Recognition of NifZ by a nanobody, substitution by substitution

The target was NifZ, a nitrogen fixation protein from Oceanospirillaceae. Its site combined a largely hydrophobic patch of β-strands with an adjoining loop and several acidic side chains at the margins.

Target sequence: MHELLDDPMAGEPEGPLLRCYPALQKGDVVFAATTLVNDGSIPGVEQNQILAEPGTMGMLVNAGHLEEDPAQELLLVGFHLPDGQLVMVTCLPDEISPDAPETALAGS

Starting nanobody (VHH): QLQLVESGGGLVQAGGSMRLSCAASGTIRKLEVGWHRQAPGKQRELVAKIFLSGATFDDSVKGRFTISRDNTKNTVYLQMNSLKVEDTAVYYCAAHAHLFYPPTYWGQGTQVTVSS

Modelled complex:
């Protein structure tokens, strides 16, 4: 767990974890809103390997914001790759949705 | 493997300006990208870095250098103004994941020489 994103000593214990998605809590199911690829930052995974596609289910592990720009929030999301490997991906708010994609809602 | 290629270095008079570019072979939107420099006989030092909307600078360059990026070109820029002879160095671009995975990718460097 990344201490800077969720350190109680950093001092936001009373508000929502994320302002962009105020109902989300750690452990909640979230969905990729775009294709996520390894930009080279995840060791042991090929660069440009797909980590998630729109609609892929993940779990919110942690969240926070930049100290220099508190409006810029970040999500740490766990995804299982097809081989079963769990990867922790830093996501931007527009890369994640708290809701199942519209196609999944219509079909599932 | 992410590749970084610096460009824009060269010779410039003190007081002048120069813009360095760091072109990446892949997306940099979620990477922390920074410029480091190494003068002869000195250790490599951080000059400036950018992550999303946030930027930080070494005290020696604050007010003179700015950093920006263009995610559509996967390029980070270092604008250097009011250059001093002590800014002479090889400038390296470096990139890494901000949170959990700290592999660092380095460019080959570009020489900046500031003449008095």
């Amino acid at each position: 767990m990344h201490e800077l994103l969720d350190d109680p000593m950093a001092g936001e214990p009373e508000g929502p974890l994320l302002r962009c998605y105020p109902a989300l809590q750690k452990g909640d199911v979230v969905f990729a809103a775009t294709t996520l690829v390894n930009d080279g930052s995840i060791p042991g995974v090929e660069q440009n390997q797909i980590l998630a596609e729109p609609g892929t289910m993940g779990m919110l592990v942690n969240a926070g914001h930049l100290e220099e720009d508190p409006a810029q929030e970040l999500l740490l999301v766990g995804f299982h790759l097809p081989d079963g490997q769990l990867v922790m991906v830093t996501c931007l708010p527009d890369e994640i949705s708290p809701d199942a994609p519209e196609t999944a809602l219509a079909g599932s | 493997q992410l590749q970084l290629v610096e460009s824009g270095g060269g010779l410039v008079q003190a007081g002048g300006s120069m813009r360095l570019s760091c072109a990446a072979s892949g997306t940099i939107r979620k990477l922390e990208v920074g410029w480091h420099r190494q003068a002869p006989g000195k250790q490599r030092e951080l000059v400036a870095k950018i992550f999303l909307s946030g930027a930080t600078f070494d005290d020696s360059v604050k007010g003179r250098f700015t950093i920006s990026r263009d995610n559509t070109k996967n390029t980070v820029y270092l604008q250097m103004n009011s250059l001093k002879v002590e800014d002479t160095a090889v400038y390296y671009c470096a990139a890494h994941a901000h949170l959990f995975y700290p592999p660092t990718y380095w460019g080959q460097g570009t020489q900046v020489t500031v003449s008095s």

Residues are numbered sequentially along each chain, without an antibody scheme. At the outset, the nanobody's CDR1 paired Arg29 and Lys30 with the acidic edge around target Glu95. In CDR2, Phe51 and Leu52 covered target Leu66 and Leu74, while CDR3 stretched from target Leu76 to the loop at Gly40 and Ser41. Nothing here was measured: the complexes were predicted, and effects on binding were judged from computed assessments of their interfaces. Each variant was made from the best design so far, called the parent, and compared with it.

The variant L52Y+A97H underperformed the parent in silico. Leu52 had rested among target Leu66, Gln72, Leu74 and Leu92, and Ala97 of CDR3 against target Ser41. Both replacements were bulkier and may have crowded the interface, but the variant could not be placed reliably, and neither substitution could be singled out.

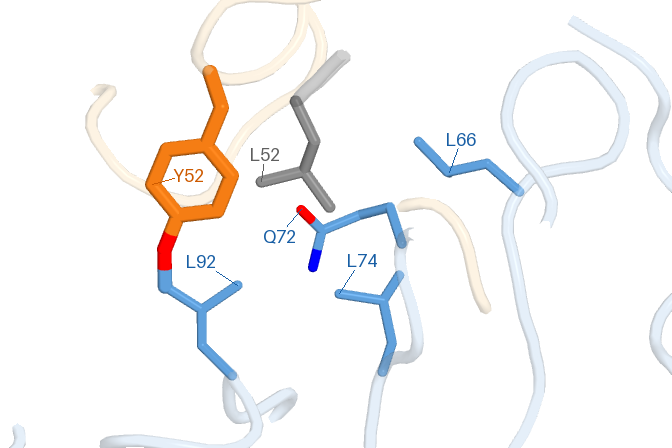
L52Y beside target Leu66, Gln72, Leu74 and Leu92, with the old side chain in gray, the new one in orange and target residues in blue. These views use one predicted model apiece and draw its polar contacts as dashes; the description keeps to bonds found in a majority of the models.

With H98L in CDR3, the design performed about as well as the parent. His98 had made no consistent contact with the target, which may explain why exchanging its polar ring for an aliphatic group mattered little. Where the leucine lay remained uncertain, and the parent was retained.

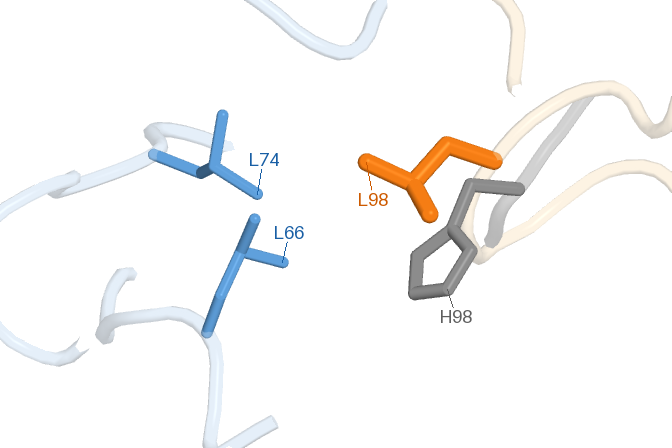
H98L with target Leu66 and Leu74.

The CDR1 pair T27F+K30M underperformed. Thr27 had touched target Asp39, while Lys30 had formed a salt bridge with target Glu95, donated a hydrogen bond to the Thr90 backbone and lain against Leu92. Methionine resembles lysine's hydrocarbon stem but lacks its charged tip, a plausible cost, although the variant's binding mode was unresolved and the phenylalanine may also have contributed.

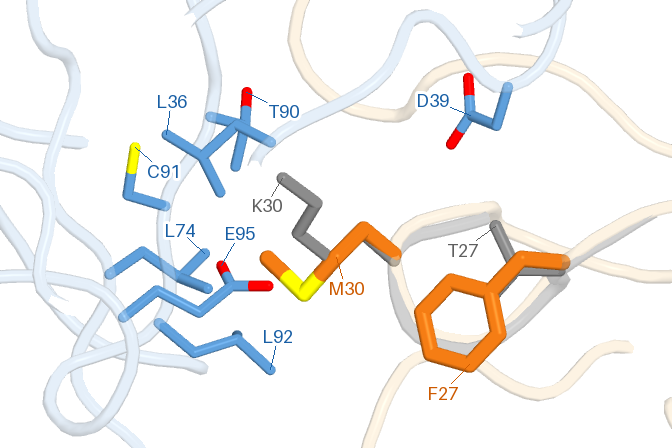
T27F+K30M laid onto the parent's pose, with target Asp39, Thr90, Leu92 and Glu95.

K30D+P103S also underperformed in silico. Aspartate put a negative charge where Lys30 had paired with target Glu95, whereas Pro103 in CDR3 had only grazed target Ser41. Repulsion was a reasonable inference, but no dependable model of the complex emerged to support it.

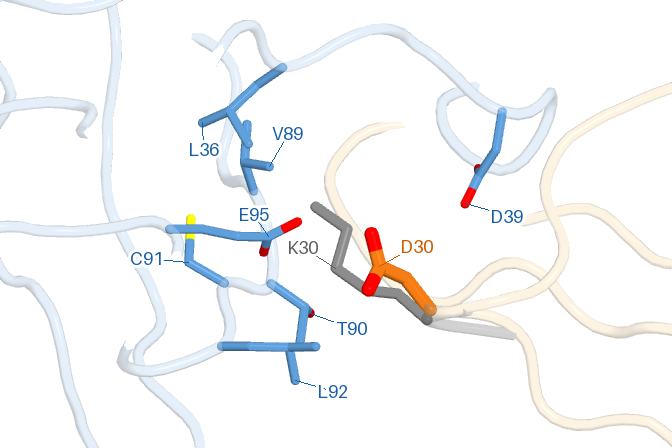
K30D superimposed on the parent's pose, near target Thr90, Leu92 and Glu95.

The single substitution G26K underperformed the parent. Gly26, in CDR1, had been in marginal contact with target Gln47, and the variant found no convincing placement. The contacts did not explain the result, though glycine can permit loop conformations that other residues resist.

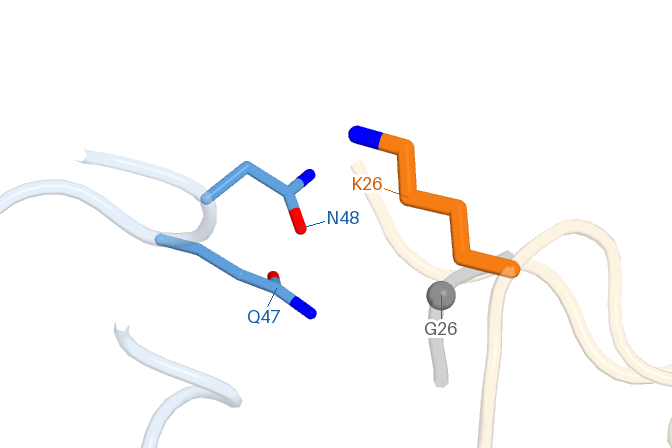
G26K near target Gln47 and Asn48.

Combining L52K+Y101T gave a variant that underperformed, with no trustworthy pose. Lysine brought a charge to a CDR2 position that had faced target Leu66, Leu74 and Leu92, where shedding water would probably be costly. Tyr101 in CDR3 had no regular target partner at this stage, but its loss could have altered the loop.

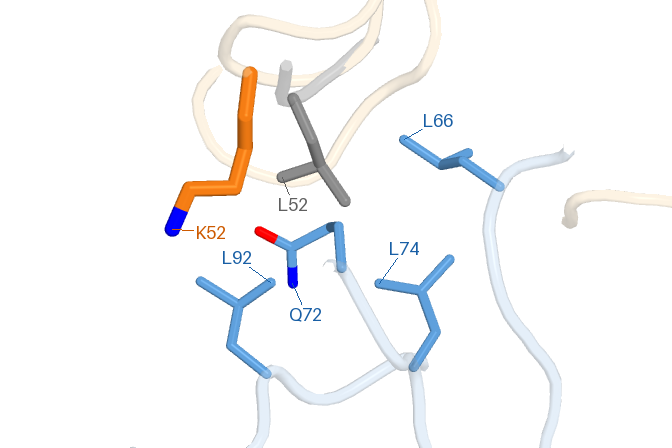
L52K among target Leu66, Gln72, Leu74 and Leu92.

In silico, K30N+A97L underperformed the parent. Asparagine can form hydrogen bonds, but it is shorter than lysine and cannot supply the salt bridge to target Glu95. Leucine meanwhile added bulk where Ala97 had met target Ser41. The new contacts could not be established.

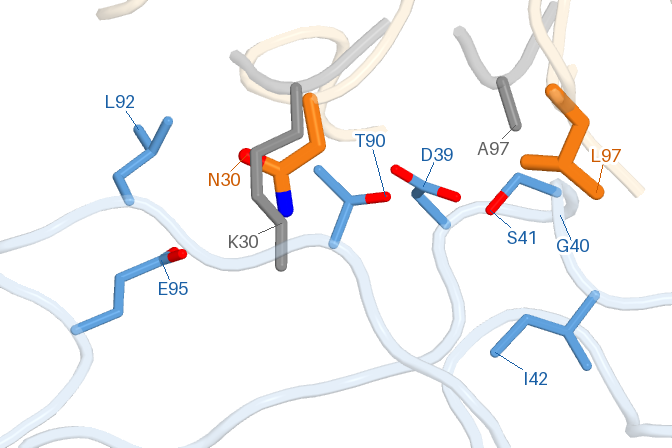
K30N+A97L laid onto the parent's pose, with target Ser41, Thr90, Leu92 and Glu95.

The variant K30S+Y105T underperformed as well. It removed both the lysine directed at target Glu95 and the CDR3 tyrosine that had hydrogen bonded to the backbone of target Gly40. The short hydroxyl side chains probably lacked the reach of the originals, although the predicted complex was too uncertain to show this.

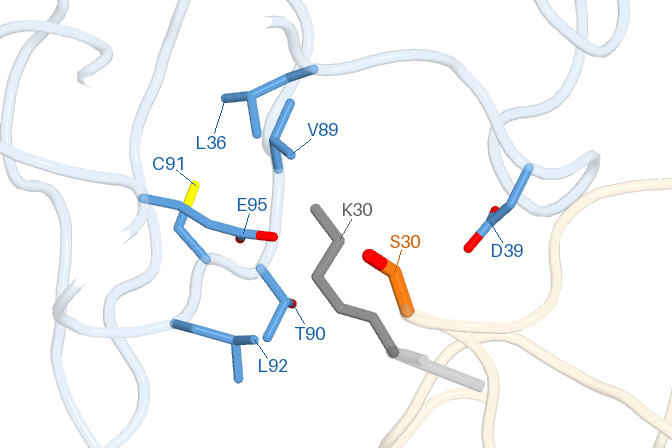
K30S with target Thr90, Cys91, Leu92 and Glu95.

A97R+P103I, both in CDR3, outperformed the parent in silico by a wide margin. Arg97 hydrogen bonded to target Ser41, which alanine had simply rested against, while Ile103 gave up proline's faint contact with that serine and found no stable partner. The whole nanobody shifted: its Ser25 gained a hydrogen bond to target Gln47 and its Lys49 a salt bridge to target Glu68, although its Glu32 also approached that like charge. Binder Arg29 lost target Leu92 and Asp94, and binder Leu31 left target Asp39. The gain may have come from this reseating and could not be assigned to either substitution alone. Both were carried forward.

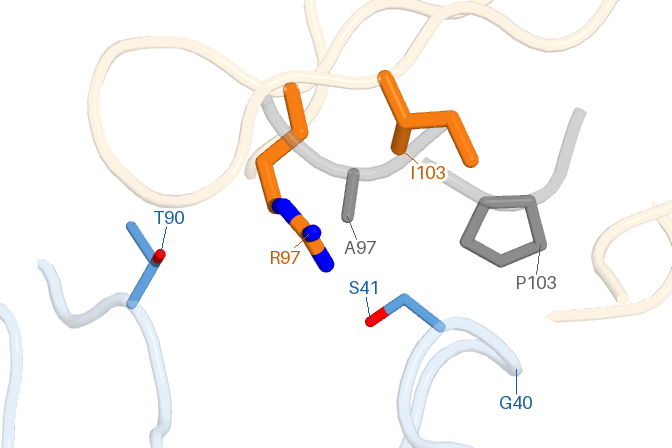
A97R+P103I with target Gly40, Ser41 and Thr90.

Against this new parent, G26T+H98Y underperformed heavily. Gly26 had skirted target Asp39, Gln47 and Asn48, and His98 had come to lie against target Leu66 and Leu74. A branched residue in CDR1 or a larger ring in CDR3 might have disturbed the fit, but the variant could not be positioned with confidence.

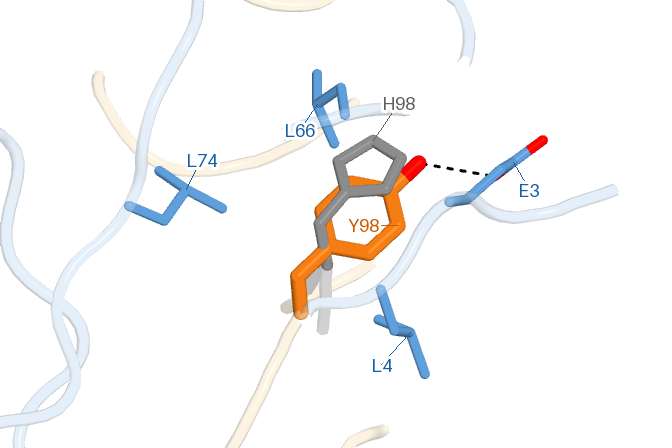
H98Y with target Glu3, Leu4, Leu66 and Leu74.

The pair R97H+F100L underperformed the parent. His97 touched target Ser41 without arginine's hydrogen bond. In the same CDR3 loop, Phe100 had spread over target Asn62, Ala63, Leu74, Leu75, Leu76 and Thr90, whereas Leu100 met Met88 instead. The pose shifted, restoring some starting contacts but breaking the links from binder Ser25 and Lys49 to target Gln47 and Glu68, which may have contributed to the decline.

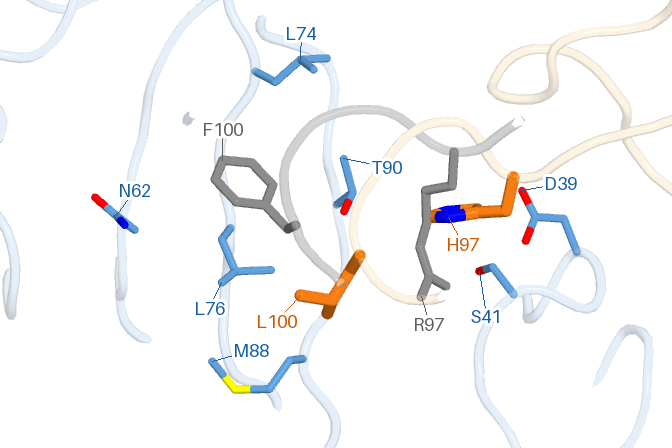
R97H+F100L with target Ser41, Leu74, Leu76 and Met88.

F100G outperformed the parent in silico and took its place. This happened even though phenylalanine's broad contact with the target strands dwindled to a glancing one with Leu76. Elsewhere, framework Leu2 gained a backbone hydrogen bond with target Gly40, binder Leu31 replaced Thr27 against target Asp39, and binder Glu32 was no longer close to target Glu68, while binder Leu99 lost target Gly64. Glycine's small size or flexibility probably let the rest of the interface settle more favorably.

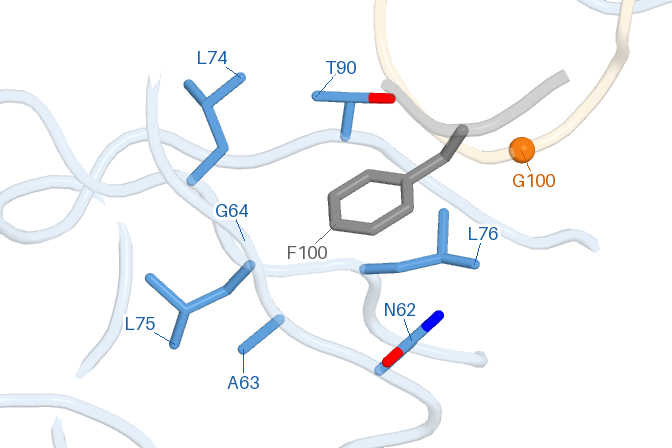
F100G beside target Asn62, Ala63, Leu74 and Leu76.

With R97H+H98D, the design underperformed by a large margin. In the parent, Arg97 now formed a salt bridge with target Asp39, hydrogen bonded to Ser41 and Thr90 and touched Ile42; histidine kept only the Ser41 bond and contact with Ser41 and Thr90. His98 had covered target Leu66 and Leu74 and made a backbone hydrogen bond to Thr90, but Asp98 scarcely reached Leu74. A carboxylate likely suited this nonpolar patch poorly, though its effect was not isolated.

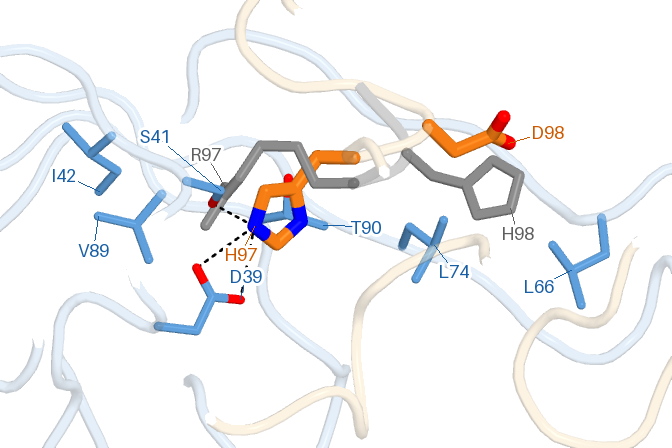
R97H+H98D with target Asp39, Ser41, Leu66, Leu74 and Thr90.

T56H+Y105T underperformed in silico. Position 56 in CDR2 only brushed target Glu68 with either side chain. Tyr105, however, had lain against target Ser41 and hydrogen bonded to its backbone, and threonine did neither. Binder Leu2 also lost its hold on target Gly40, so a looser grip on this loop seemed the likelier cause.

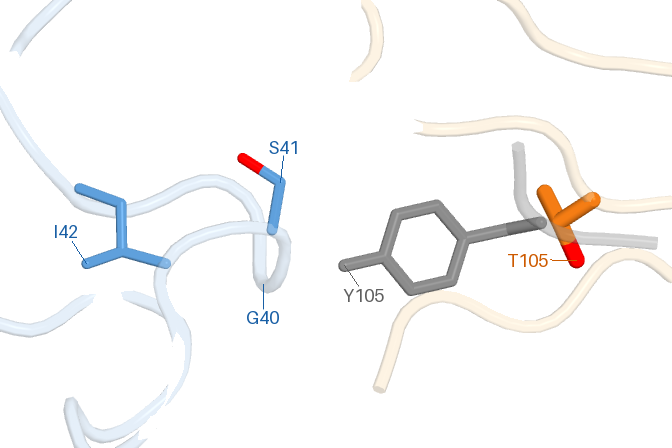
Y105T beside target Gly40, Ser41 and Ile42.

The variant K30Y+I103V greatly underperformed the parent and yielded no reliable complex. Tyrosine could not reproduce the charge pairing of Lys30 with target Glu95, and valine shortened a side chain that by now rested on target Pro43. Either loss could have mattered.

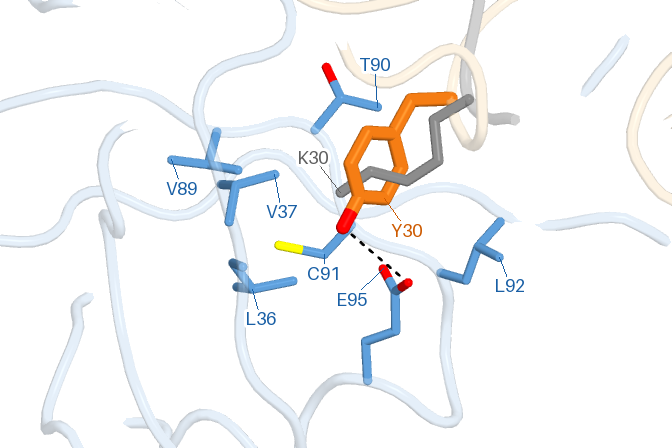
K30Y with target Thr90, Leu92 and Glu95.

Y101R+Y105I likewise underperformed severely. Tyr101 had settled against target Ile42, Pro43 and Met88, with a hydrogen bond to the Met88 backbone, much as Tyr105 engaged target Ser41. Neither replacement held a lasting contact, and binder Arg97 lost its salt bridge to target Asp39. These surfaces appeared to suit tyrosine, whose ring covers nonpolar atoms while its hydroxyl reaches exposed backbone.

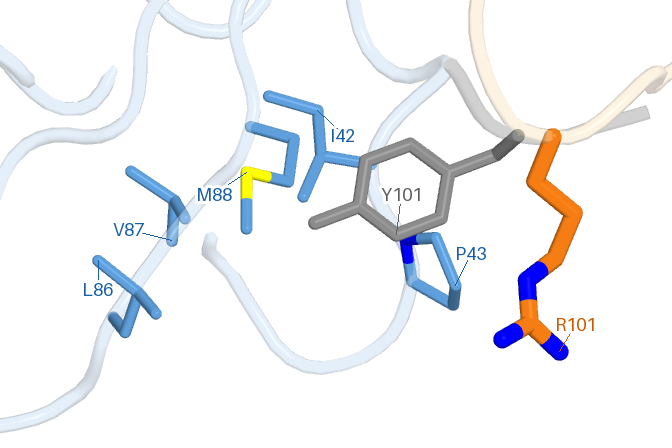
Y101R near target Ile42, Pro43 and Met88.

On its own, E32L in CDR1 underperformed the parent markedly in silico. Glu32 had no persistent target contact, and leucine gained one with target Glu68. Yet binder Arg97 lost its salt bridge to target Asp39, and binder His98 lost target Leu74 and its backbone bond to Thr90. Glu32 may therefore have acted indirectly, by supporting the arrangement of CDR3.

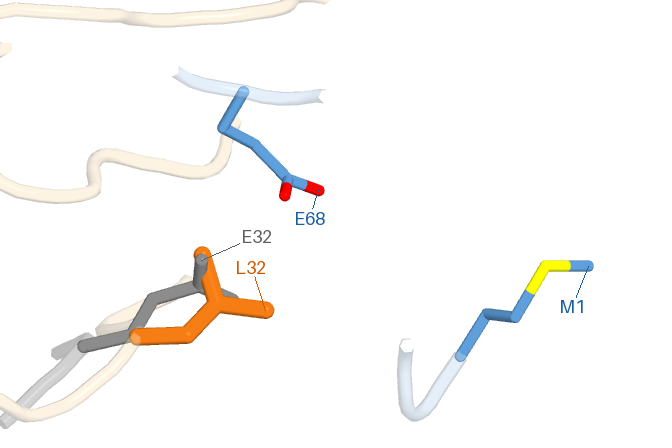
E32L with target Met1 and Glu68.

The combination H98L+T104E underperformed by a wide margin. Leu98 still covered target Leu66 and Leu74 but lacked the backbone hydrogen bond to Thr90, while CDR3 position 104 had no regular partner before or after. The missing bond or the added negative charge facing an acidic target might have been responsible; the contacts did not settle which.

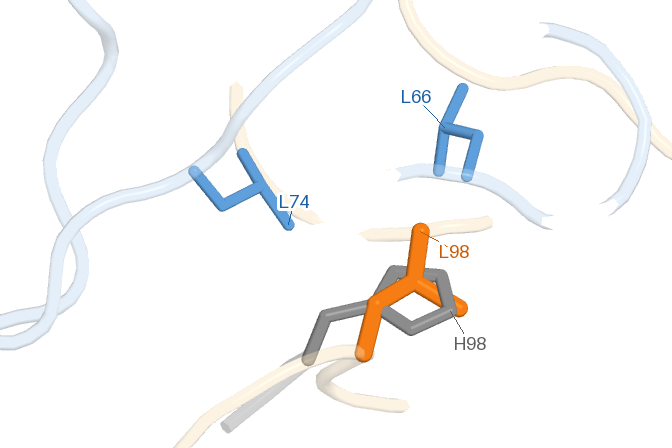
H98L beside target Leu66 and Leu74.

R97A+H98L outperformed the parent in silico and was retained. Alanine gave up arginine's salt bridge to target Asp39 and its hydrogen bonds, making only light contact with target Ser41 and Thr90. Leu98 lost target Leu66 but kept Leu74 and the backbone bond to Thr90, and binder Thr27 returned to target Asp39. The contacts did not readily explain the gain. Since H98L had now appeared in neutral, unfavorable and favorable variants, its value probably depended on its neighbors.

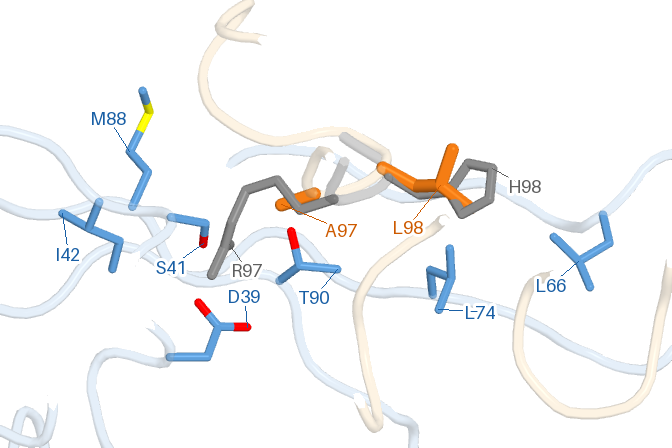
R97A+H98L with target Asp39, Ser41, Leu74 and Thr90.

This variant was the best overall, far outperforming the starting nanobody in silico, and its interface was predicted with confidence. Because position 97 had returned to alanine, it differed from the start only by H98L+F100G+P103I.

Final nanobody: QLQLVESGGGLVQAGGSMRLSCAASGTIRKLEVGWHRQAPGKQRELVAKIFLSGATFDDSVKGRFTISRDNTKNTVYLQMNSLKVEDTAVYYCAAHALLGYPITYWGQGTQVTVSS

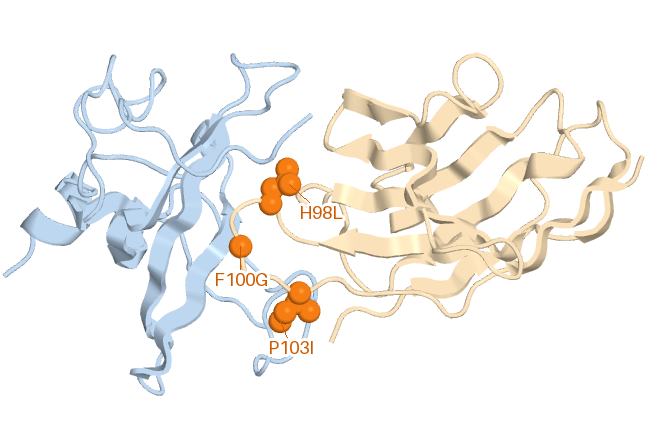
The final complex, with NifZ in pale blue, the nanobody in pale orange and the side chains that differ from the start as orange spheres.

Taken together, the predictions favored a binder with positive charge at the acidic edge, nonpolar side chains over the strands and hydrogen bonds to exposed target backbone. Binder Arg29 and Lys30 paired with target Glu95, and every variant lacking Lys30 underperformed, though each carried a second substitution. Binder Phe51, Leu52, Leu98 and Leu99 covered the patch formed by target Leu66, Leu74, Leu76 and Leu92. Binder Tyr101 and Tyr105 bonded to the backbone of target Met88 and Ser41, binder Ile103 met target Pro43, and framework Leu2 and Ser25 held target Gly40 and Gln47.

Within the binder, the predictions preferred glycine to phenylalanine at position 100, and accepted either arginine or, alongside Leu98, alanine at 97. They argued against lysine at 26 and leucine at 32, although the original glycine and glutamate made little direct contact. On the less certain evidence of paired substitutions, they also disfavored a charge at 52 or 98, where the binder faced target leucines, and the replacement of Tyr101 or Tyr105.